Interviewer: What is the target?

Designer: A bacterial DUF1858 domain-containing protein, possibly just one domain of it. The binder is a nanobody.

Interviewer: The target sequence is: MKLPITGDTLIEDVVRAYPKSVSVFLEFGIRAIVCGDVIWGTIKDEAERVGADLEKLLEALNKLTEERQIPTI

The starting nanobody is: QVQLQESGGGLVQPGGSLTLSCAASGYTFSDYAHGWFRQAPGKENEGVAAISPGGKYTTYADSVKGRFTISRDNAKDTVYLRMNSLKPEDTAIYYCASLRGFTRKASAAYYWGQGTQVTVSS

Folding the sequences together gives this model.
Amino acid sequence: MKLPITGDTLIEDVVRAYPKSVSVFLEFGIRAIVCGDVIWGTIKDEAERVGADLEKLLEALNKLTEERQIPTI
Amino acid sequence: QVQLQESGGGLVQPGGSLTLSCAASGYTFSDYAHGWFRQAPGKENEGVAAISPGGKYTTYADSVKGRFTISRDNAKDTVYLRMNSLKPEDTAIYYCASLRGFTRKASAAYYWGQGTQVTVSS
């Protein structure tokens, strides 16, 4: 998956690469998994649909990419 | 029945402090982001602060950064705004709102409270 995560990045790609992103999306009002499937679409389109702050969402998601560089036990 | 009830407003001197509370009922409070908005006479509604459903993320208007703190207690279905170093420019009616998504934009509001007056006299 190409970094950094942008508004054009697919939600499915983020969820597959960074499973903790599901809880980040939820904190922004986006239910990334519905009926066992990851929703279609870009981060930008979903942020617009729910009225979430896209810049803050992208900041939070990109912090996940920093946290996964050092594995713990 | 959905209800948002603000309290804690009043008259305060410049440099003073107030804490606003917003008690929510009639919906699952912990599922929603919440925000504080203010409207001064002759001015547009301004999104002052917002907090995400779990409380992990907050955002503030530039005009209040460092002076105001939003918080929430999901066990009490209540959102707070602690206001320090108050200025006459902070005089407004302050409104609590539930939000569809984490943002300071009023267009994302589901439900509004009735407002509480904050007056900072010079």

Where do they meet?

Designer: Around the target's helical E27 and F28, and a second patch where helical V50 leads into the loop residues G51, A52 and D53. The binder's CDR2 surrounds E27, while CDR3 reaches F28 and the second patch. Numbering runs sequentially along each chain, without an antibody scheme. All structures and binding effects here are computed from modelled interfaces, not measured.

Interviewer: Each step alters the reference, the best binder so far. What happens with S52V, P53V, G55H and G101S?

Designer: That variant is expected to be a much weaker binder. In the reference, S52 hydrogen-bonds to target E27, P53 rests against it, G55 grazes it, and G101 makes a backbone hydrogen bond with target V50. Valine lacks serine's hydroxyl, but the variant has no reliable pose, and no single substitution can be blamed.

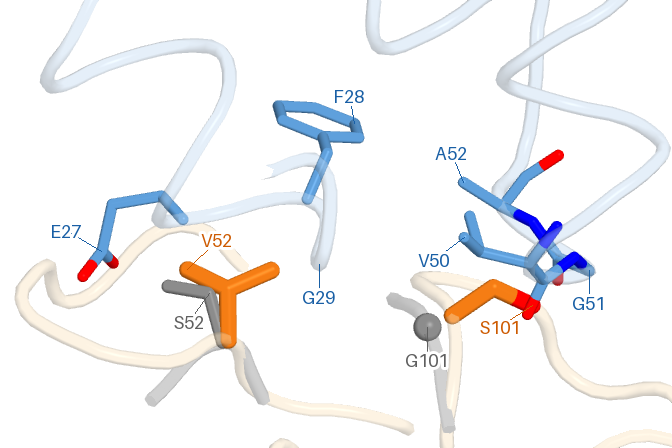
G101S and S52V overlaid on the reference pose near target E27 and V50, with old side chains gray, new ones orange and target residues blue. Each close-up shows one of several predicted models, with close polar atoms joined by dashes; the discussion ignores those that don't recur across predictions.

Interviewer: And G101P alone, in CDR3?

Designer: A much weaker binder is expected, with no dependable placement. Proline lacks a backbone NH and restricts the chain, so it probably cannot reproduce glycine's close backbone pairing with target V50.

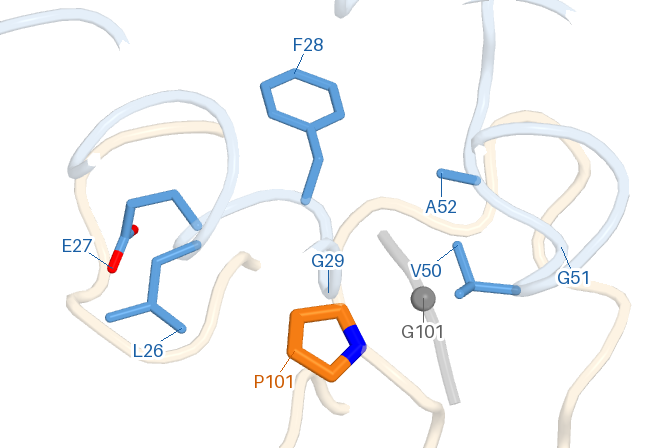
G101P overlaid on the reference pose near target V50, G51 and A52.

Interviewer: What about Y57W with G101M?

Designer: The pair is expected to bind far more weakly. Binder Y57, in CDR2, lies against target E27, F28 and A60. Tryptophan enlarges that ring, and methionine adds a side chain where the backbone meets target V50. Either might crowd the interface, though the new pose is too uncertain to tell.

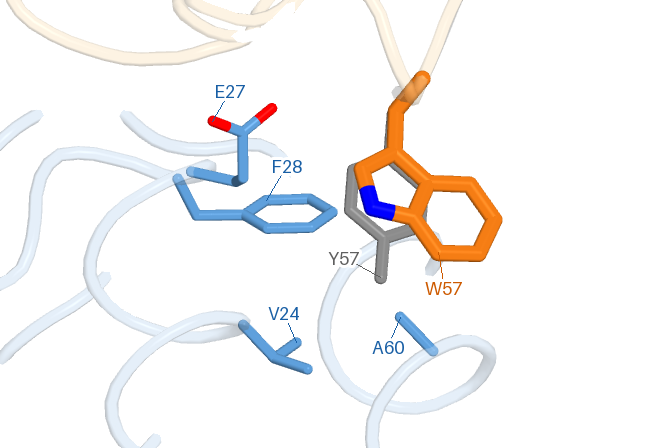
Y57W overlaid on the reference pose near target E27, F28 and A60.

Interviewer: How does F102Y fare?

Designer: It is expected to be a much weaker binder. F102, in CDR3, packs against target F28 and makes backbone hydrogen bonds with F28 and D53. One added hydroxyl leaves no trustworthy pose, suggesting a snug spot with little room for a polar tip.

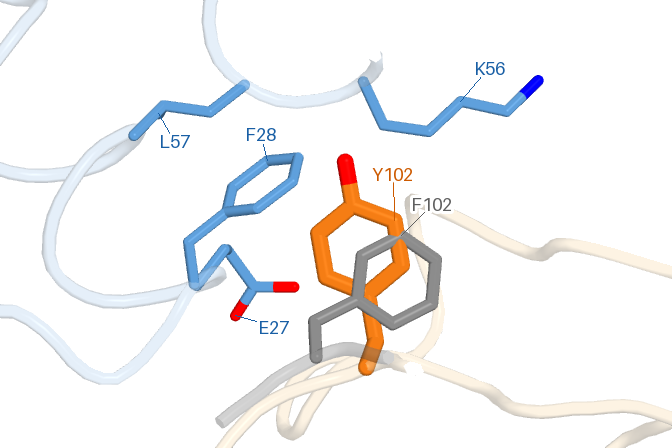
F102Y overlaid on the reference pose near target F28 and K56.

Interviewer: And G101H with F102W?

Designer: Expect a far weaker binder. Both residues that pair with the target's backbone at V50, F28 and D53 become bulkier. No clear arrangement emerges, so crowding is only an inference.

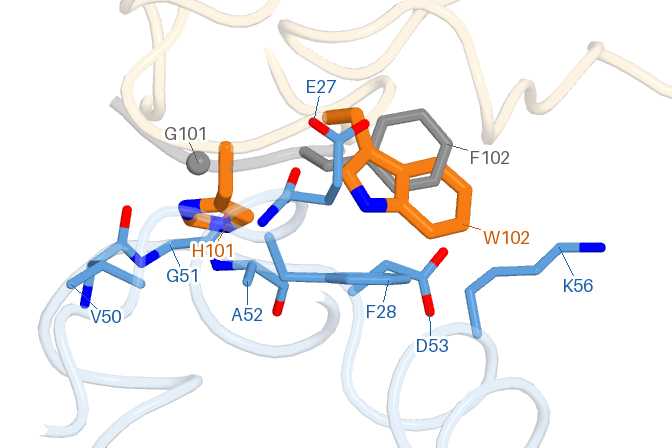
F102W and G101H overlaid on the reference pose near target F28, V50 and D53.

Interviewer: What does Y57Q with F102Y do?

Designer: It makes for a much weaker predicted binder, without a settled pose. Both rings touching target F28 change, one becoming a flexible amide. F102Y is already damaging alone, so this says little about glutamine.

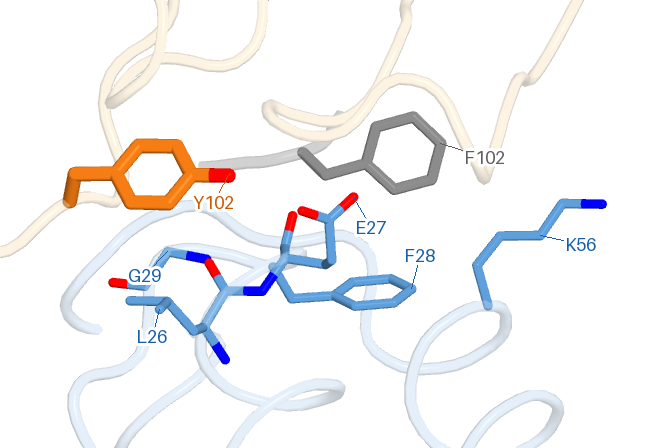
F102Y overlaid on the reference pose near target E27, F28 and K56.

Interviewer: Then S52Y, in CDR2?

Designer: This is expected to be a far weaker binder. Serine's hydroxyl bonds to target E27 from close range. Tyrosine carries its hydroxyl beyond a large ring, probably too far out, and the variant cannot be placed with confidence.

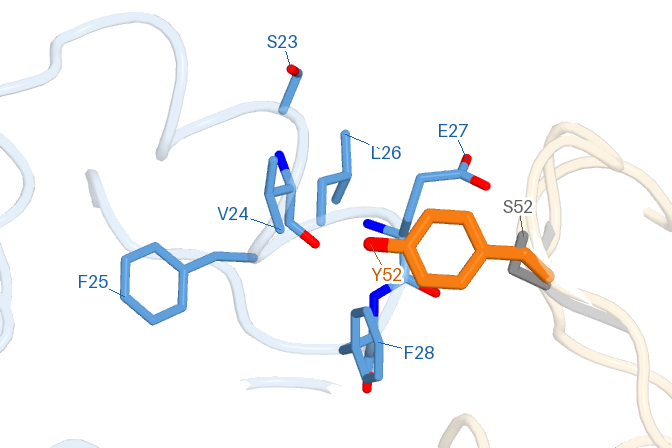
S52Y overlaid on the reference pose near target V24, E27 and F28.

Interviewer: What about H34Q and G54H?

Designer: Together they are expected to give a stronger binder, which becomes the reference. Binder position 54 keeps its backbone hydrogen bond to target E27, and histidine adds packing and a side-chain hydrogen bond there. That plausibly explains the gain. Position 34, in CDR1, has no steady target contact before or after, but could contribute indirectly.

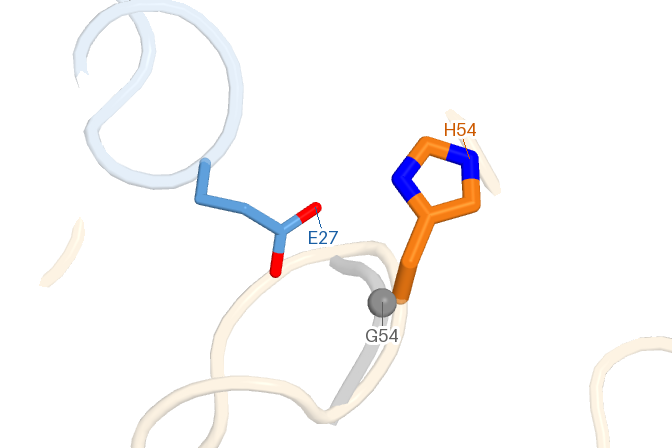
G54H beside target E27.

Interviewer: How about S52T, P53F, G101L and F102W?

Designer: The prediction is a much weaker binder with no reliable pose. Threonine keeps the hydroxyl that bonds to target E27, but all four side chains grow, in the loops facing E27, F28 and V50. Their individual costs cannot be separated.

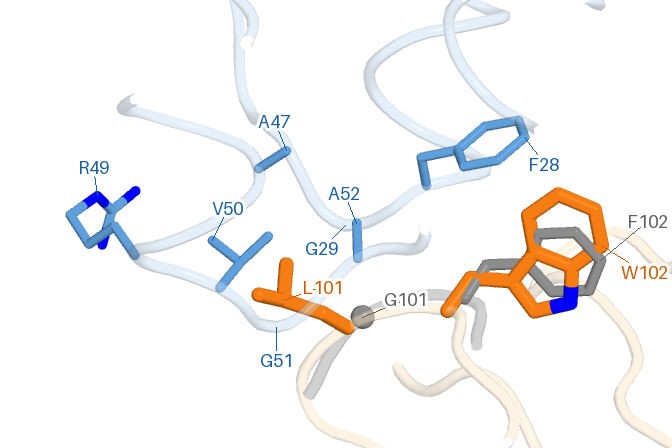
F102W and G101L overlaid on the reference pose near target F28 and V50.

Interviewer: And T103S, in CDR3?

Designer: It is expected to be a stronger binder and is carried forward. Threonine packs against target G51, A52 and D53. Serine still touches A52 and D53, and now hydrogen-bonds to the backbone of G51. Losing the methyl group probably lets the hydroxyl turn toward the loop.

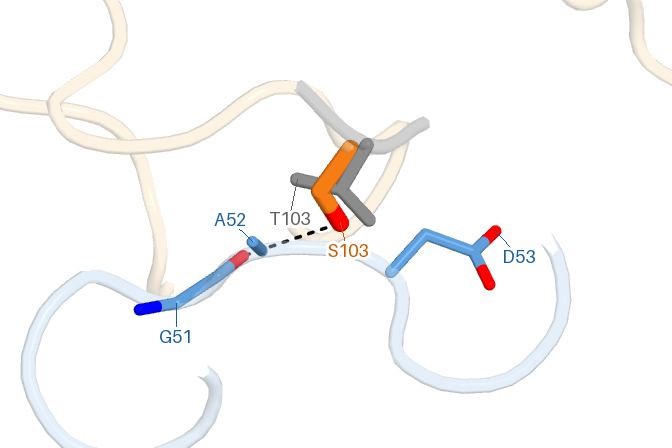
T103S beside target G51, A52 and D53.

Interviewer: What follows from S103H with K105R?

Designer: A much weaker binder is expected. Histidine packs along target G51, A52 and D53, but the hydrogen bond to G51 disappears. K105 brushes G51 and A52, whereas arginine makes no steady contact. The reference's packing of R100 on target V50 and A108 on G51 also goes, suggesting that CDR3 shifts.

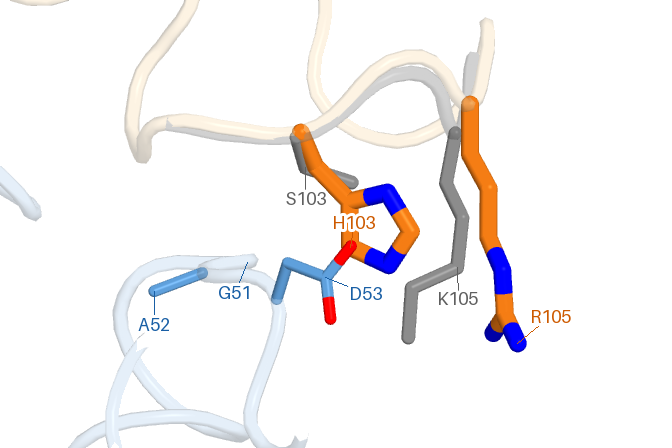
S103H and K105R near target G51, A52 and D53.

Interviewer: And P53N, H54R, R100S and G101S?

Designer: That combination is expected to bind much more weakly, with its position unresolved. Arginine could in principle pair with acidic target E27, but it replaces a histidine already bonded there. P53's packing on E27 and both binder contacts with target V50 are altered too, leaving the cause open.

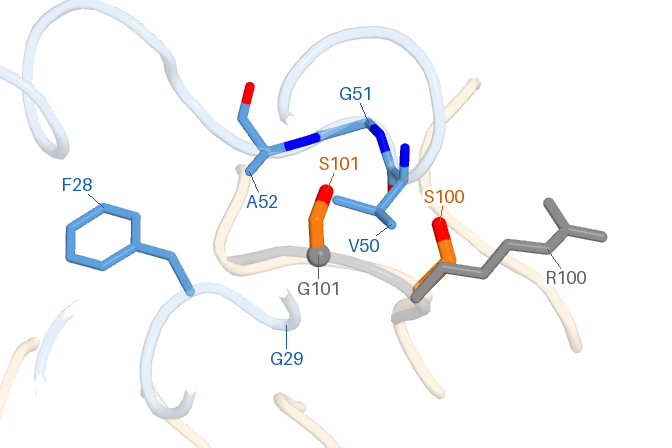
G101S and R100S overlaid on the reference pose near target V50 and G51.

Interviewer: What about Y57F with R100F?

Designer: A far weaker binder is the expectation. Position 57 keeps the ring that meets target E27, F28 and A60 but loses its hydroxyl. At 100, a rigid ring replaces the flexible chain lying on target V50. The pose is uncertain, and the old contacts do not reveal which matters.

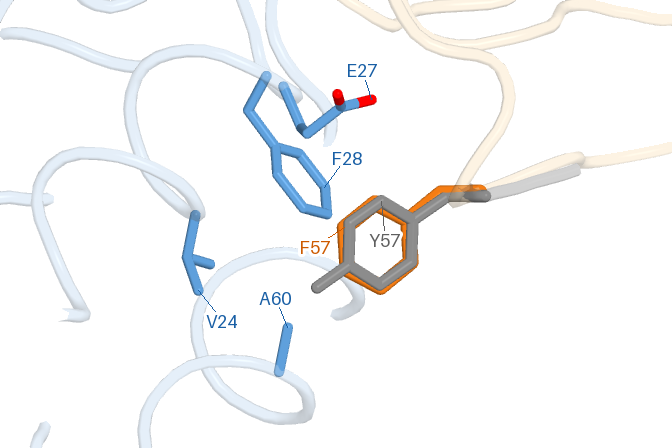
Y57F near target V24, E27, F28 and A60.

Interviewer: How do R100E, F102Y, S103G and A108P fare?

Designer: They are expected to make a much weaker binder, lacking a credible pose. Besides the costly F102Y, they reverse the charge beside target V50, remove the hydroxyl bonded to G51, and stiffen the backbone where A108 touches G51.

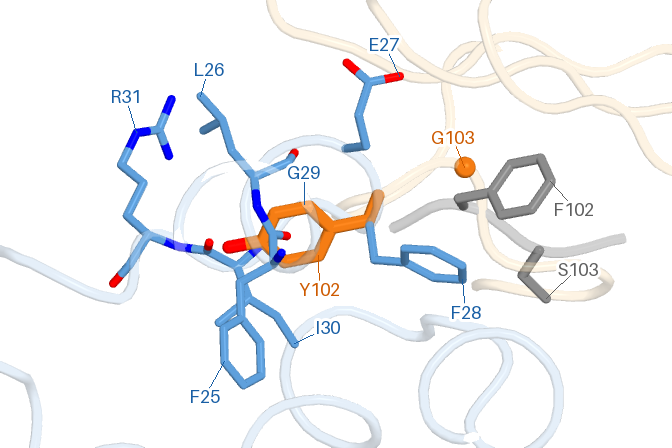
F102Y and S103G overlaid on the reference pose near target F28, G29 and R31.

Interviewer: And S52K alone?

Designer: It too is expected to be a far weaker binder, with no dependable pose. Lysine's charge complements target E27, but its long chain probably overshoots a contact that serine makes at short range. As with tyrosine, size seems to be the obstacle.

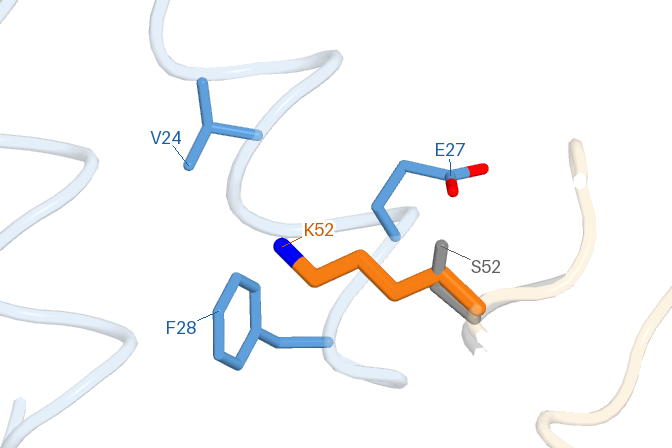
S52K overlaid on the reference pose near target V24, E27 and F28.

Interviewer: What about F102N with A108M?

Designer: Much weaker binding is predicted, and the placement is unclear. Asparagine removes the aromatic surface against target F28, while methionine adds bulk where alanine meets target G51. Either could be responsible.

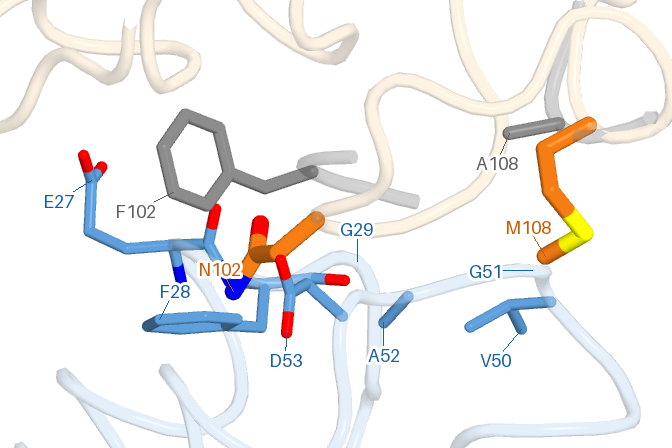
F102N and A108M overlaid on the reference pose near target F28, G51 and D53.

Interviewer: And P53L with G55S?

Designer: This pair is expected to be a stronger binder and becomes the reference. Proline only packs against target E27. Leucine also reaches target L26 and makes a backbone hydrogen bond with E27, plausibly through the NH that proline lacks. Position 55 still just grazes E27, and binder D31 gains a backbone hydrogen bond to target R31. The contacts point to leucine, though it is not tested alone.

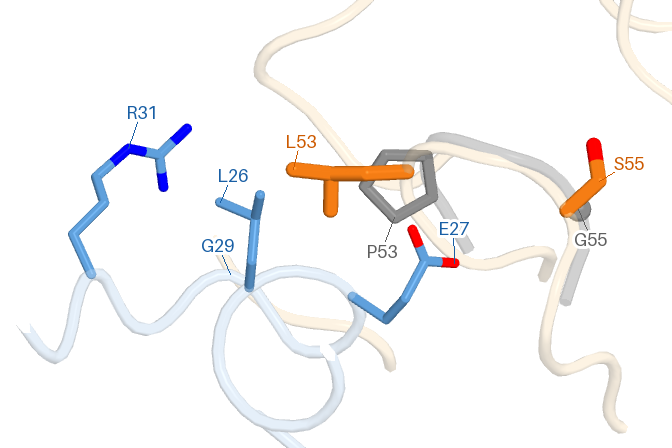
P53L and G55S near target L26, E27 and R31.

Interviewer: What happens with L53S, H54G, S107N and A108E?

Designer: The result is expected to be a much weaker binder, with no convincing pose. It removes the leucine against target L26 and the histidine bonded to E27, and puts a charge where A108 touches target G51. S107 has no steady contact to lose. Several causes are possible.

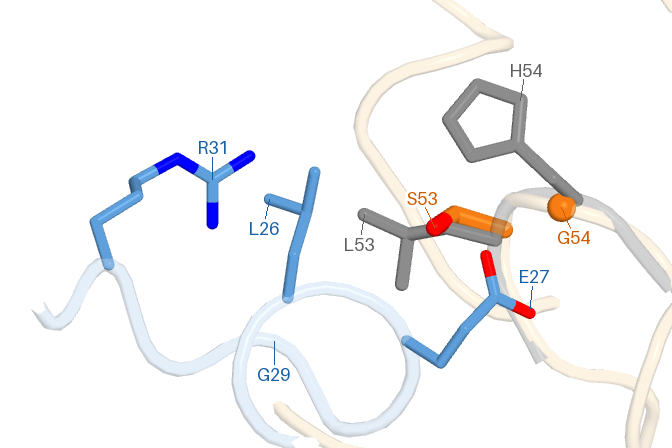
L53S and H54G overlaid on the reference pose near target L26 and E27.

Interviewer: And H54L, K56S, R104L and Y110D?

Designer: These are expected to yield a stronger binder, and all are kept. L54 gives up histidine's side-chain hydrogen bond to target E27 but retains the backbone one and packs there. S56 bonds to E27 through its hydroxyl, where lysine uses its backbone. Binder L53 gains another backbone bond to E27, and S103 renews its packing on target D53. Positions 104 and 110 make no steady target contact either way. A better fit around E27 is plausible, but the credit is shared.

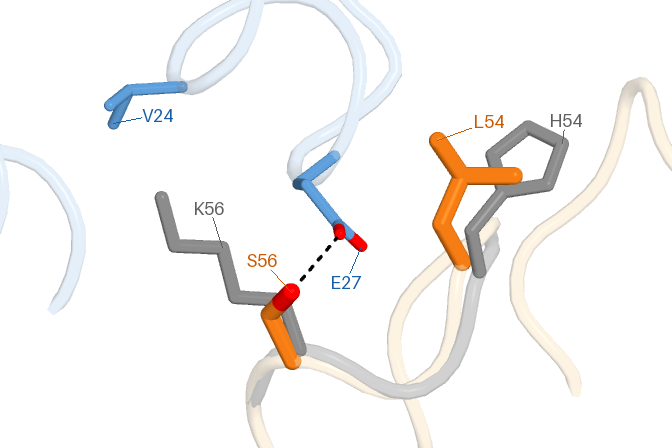
K56S and H54L near target V24 and E27.

Interviewer: Which design is best overall?

Designer: That one, which is expected to be a much stronger binder than the start and has a confidently modelled interface. It carries H34Q, P53L, G54L, G55S, K56S, T103S, R104L and Y110D.

Its sequence is: QVQLQESGGGLVQPGGSLTLSCAASGYTFSDYAQGWFRQAPGKENEGVAAISLLSSYTTYADSVKGRFTISRDNAKDTVYLRMNSLKPEDTAIYYCASLRGFSLKASAADYWGQGTQVTVSS

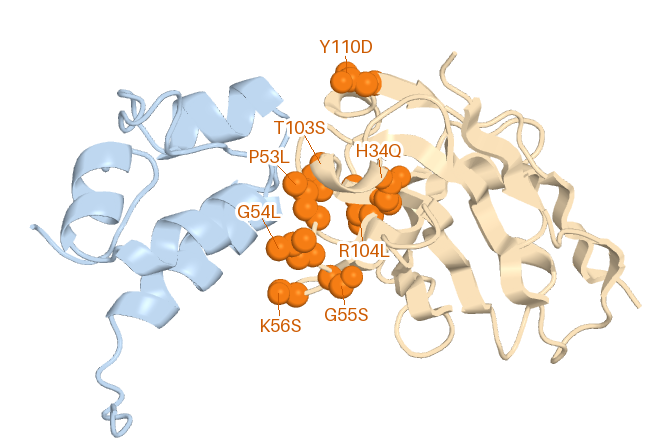
The whole final complex, with the target pale blue, the binder pale orange and side chains that differ from the start as orange spheres.

Interviewer: So what does this target want from a binder?

Designer: The predictions favor surrounding target E27 with short hydroxyls, from binder S52 and S56, and backbone hydrogen bonds, from L53 and L54. Those leucines also supply packing, with L53 reaching target L26. Binder Y57 covers target F28 and A60, while at the edges D31 forms a salt bridge with target R31 and T59 touches target K56.

In CDR3, they favor glycine at 101 for backbone pairing with target V50, phenylalanine at 102 against F28, and serine at 103 for the backbone of G51. R100 and A108 flank these, though they and Y57 are never changed alone.

They argue against bulk at 52, even with a complementary charge, and against replacing G101 or F102, even with tyrosine at 102. The modelled room for larger side chains lies at 53 and 54, where leucines add packing while the backbone keeps bonding to target E27.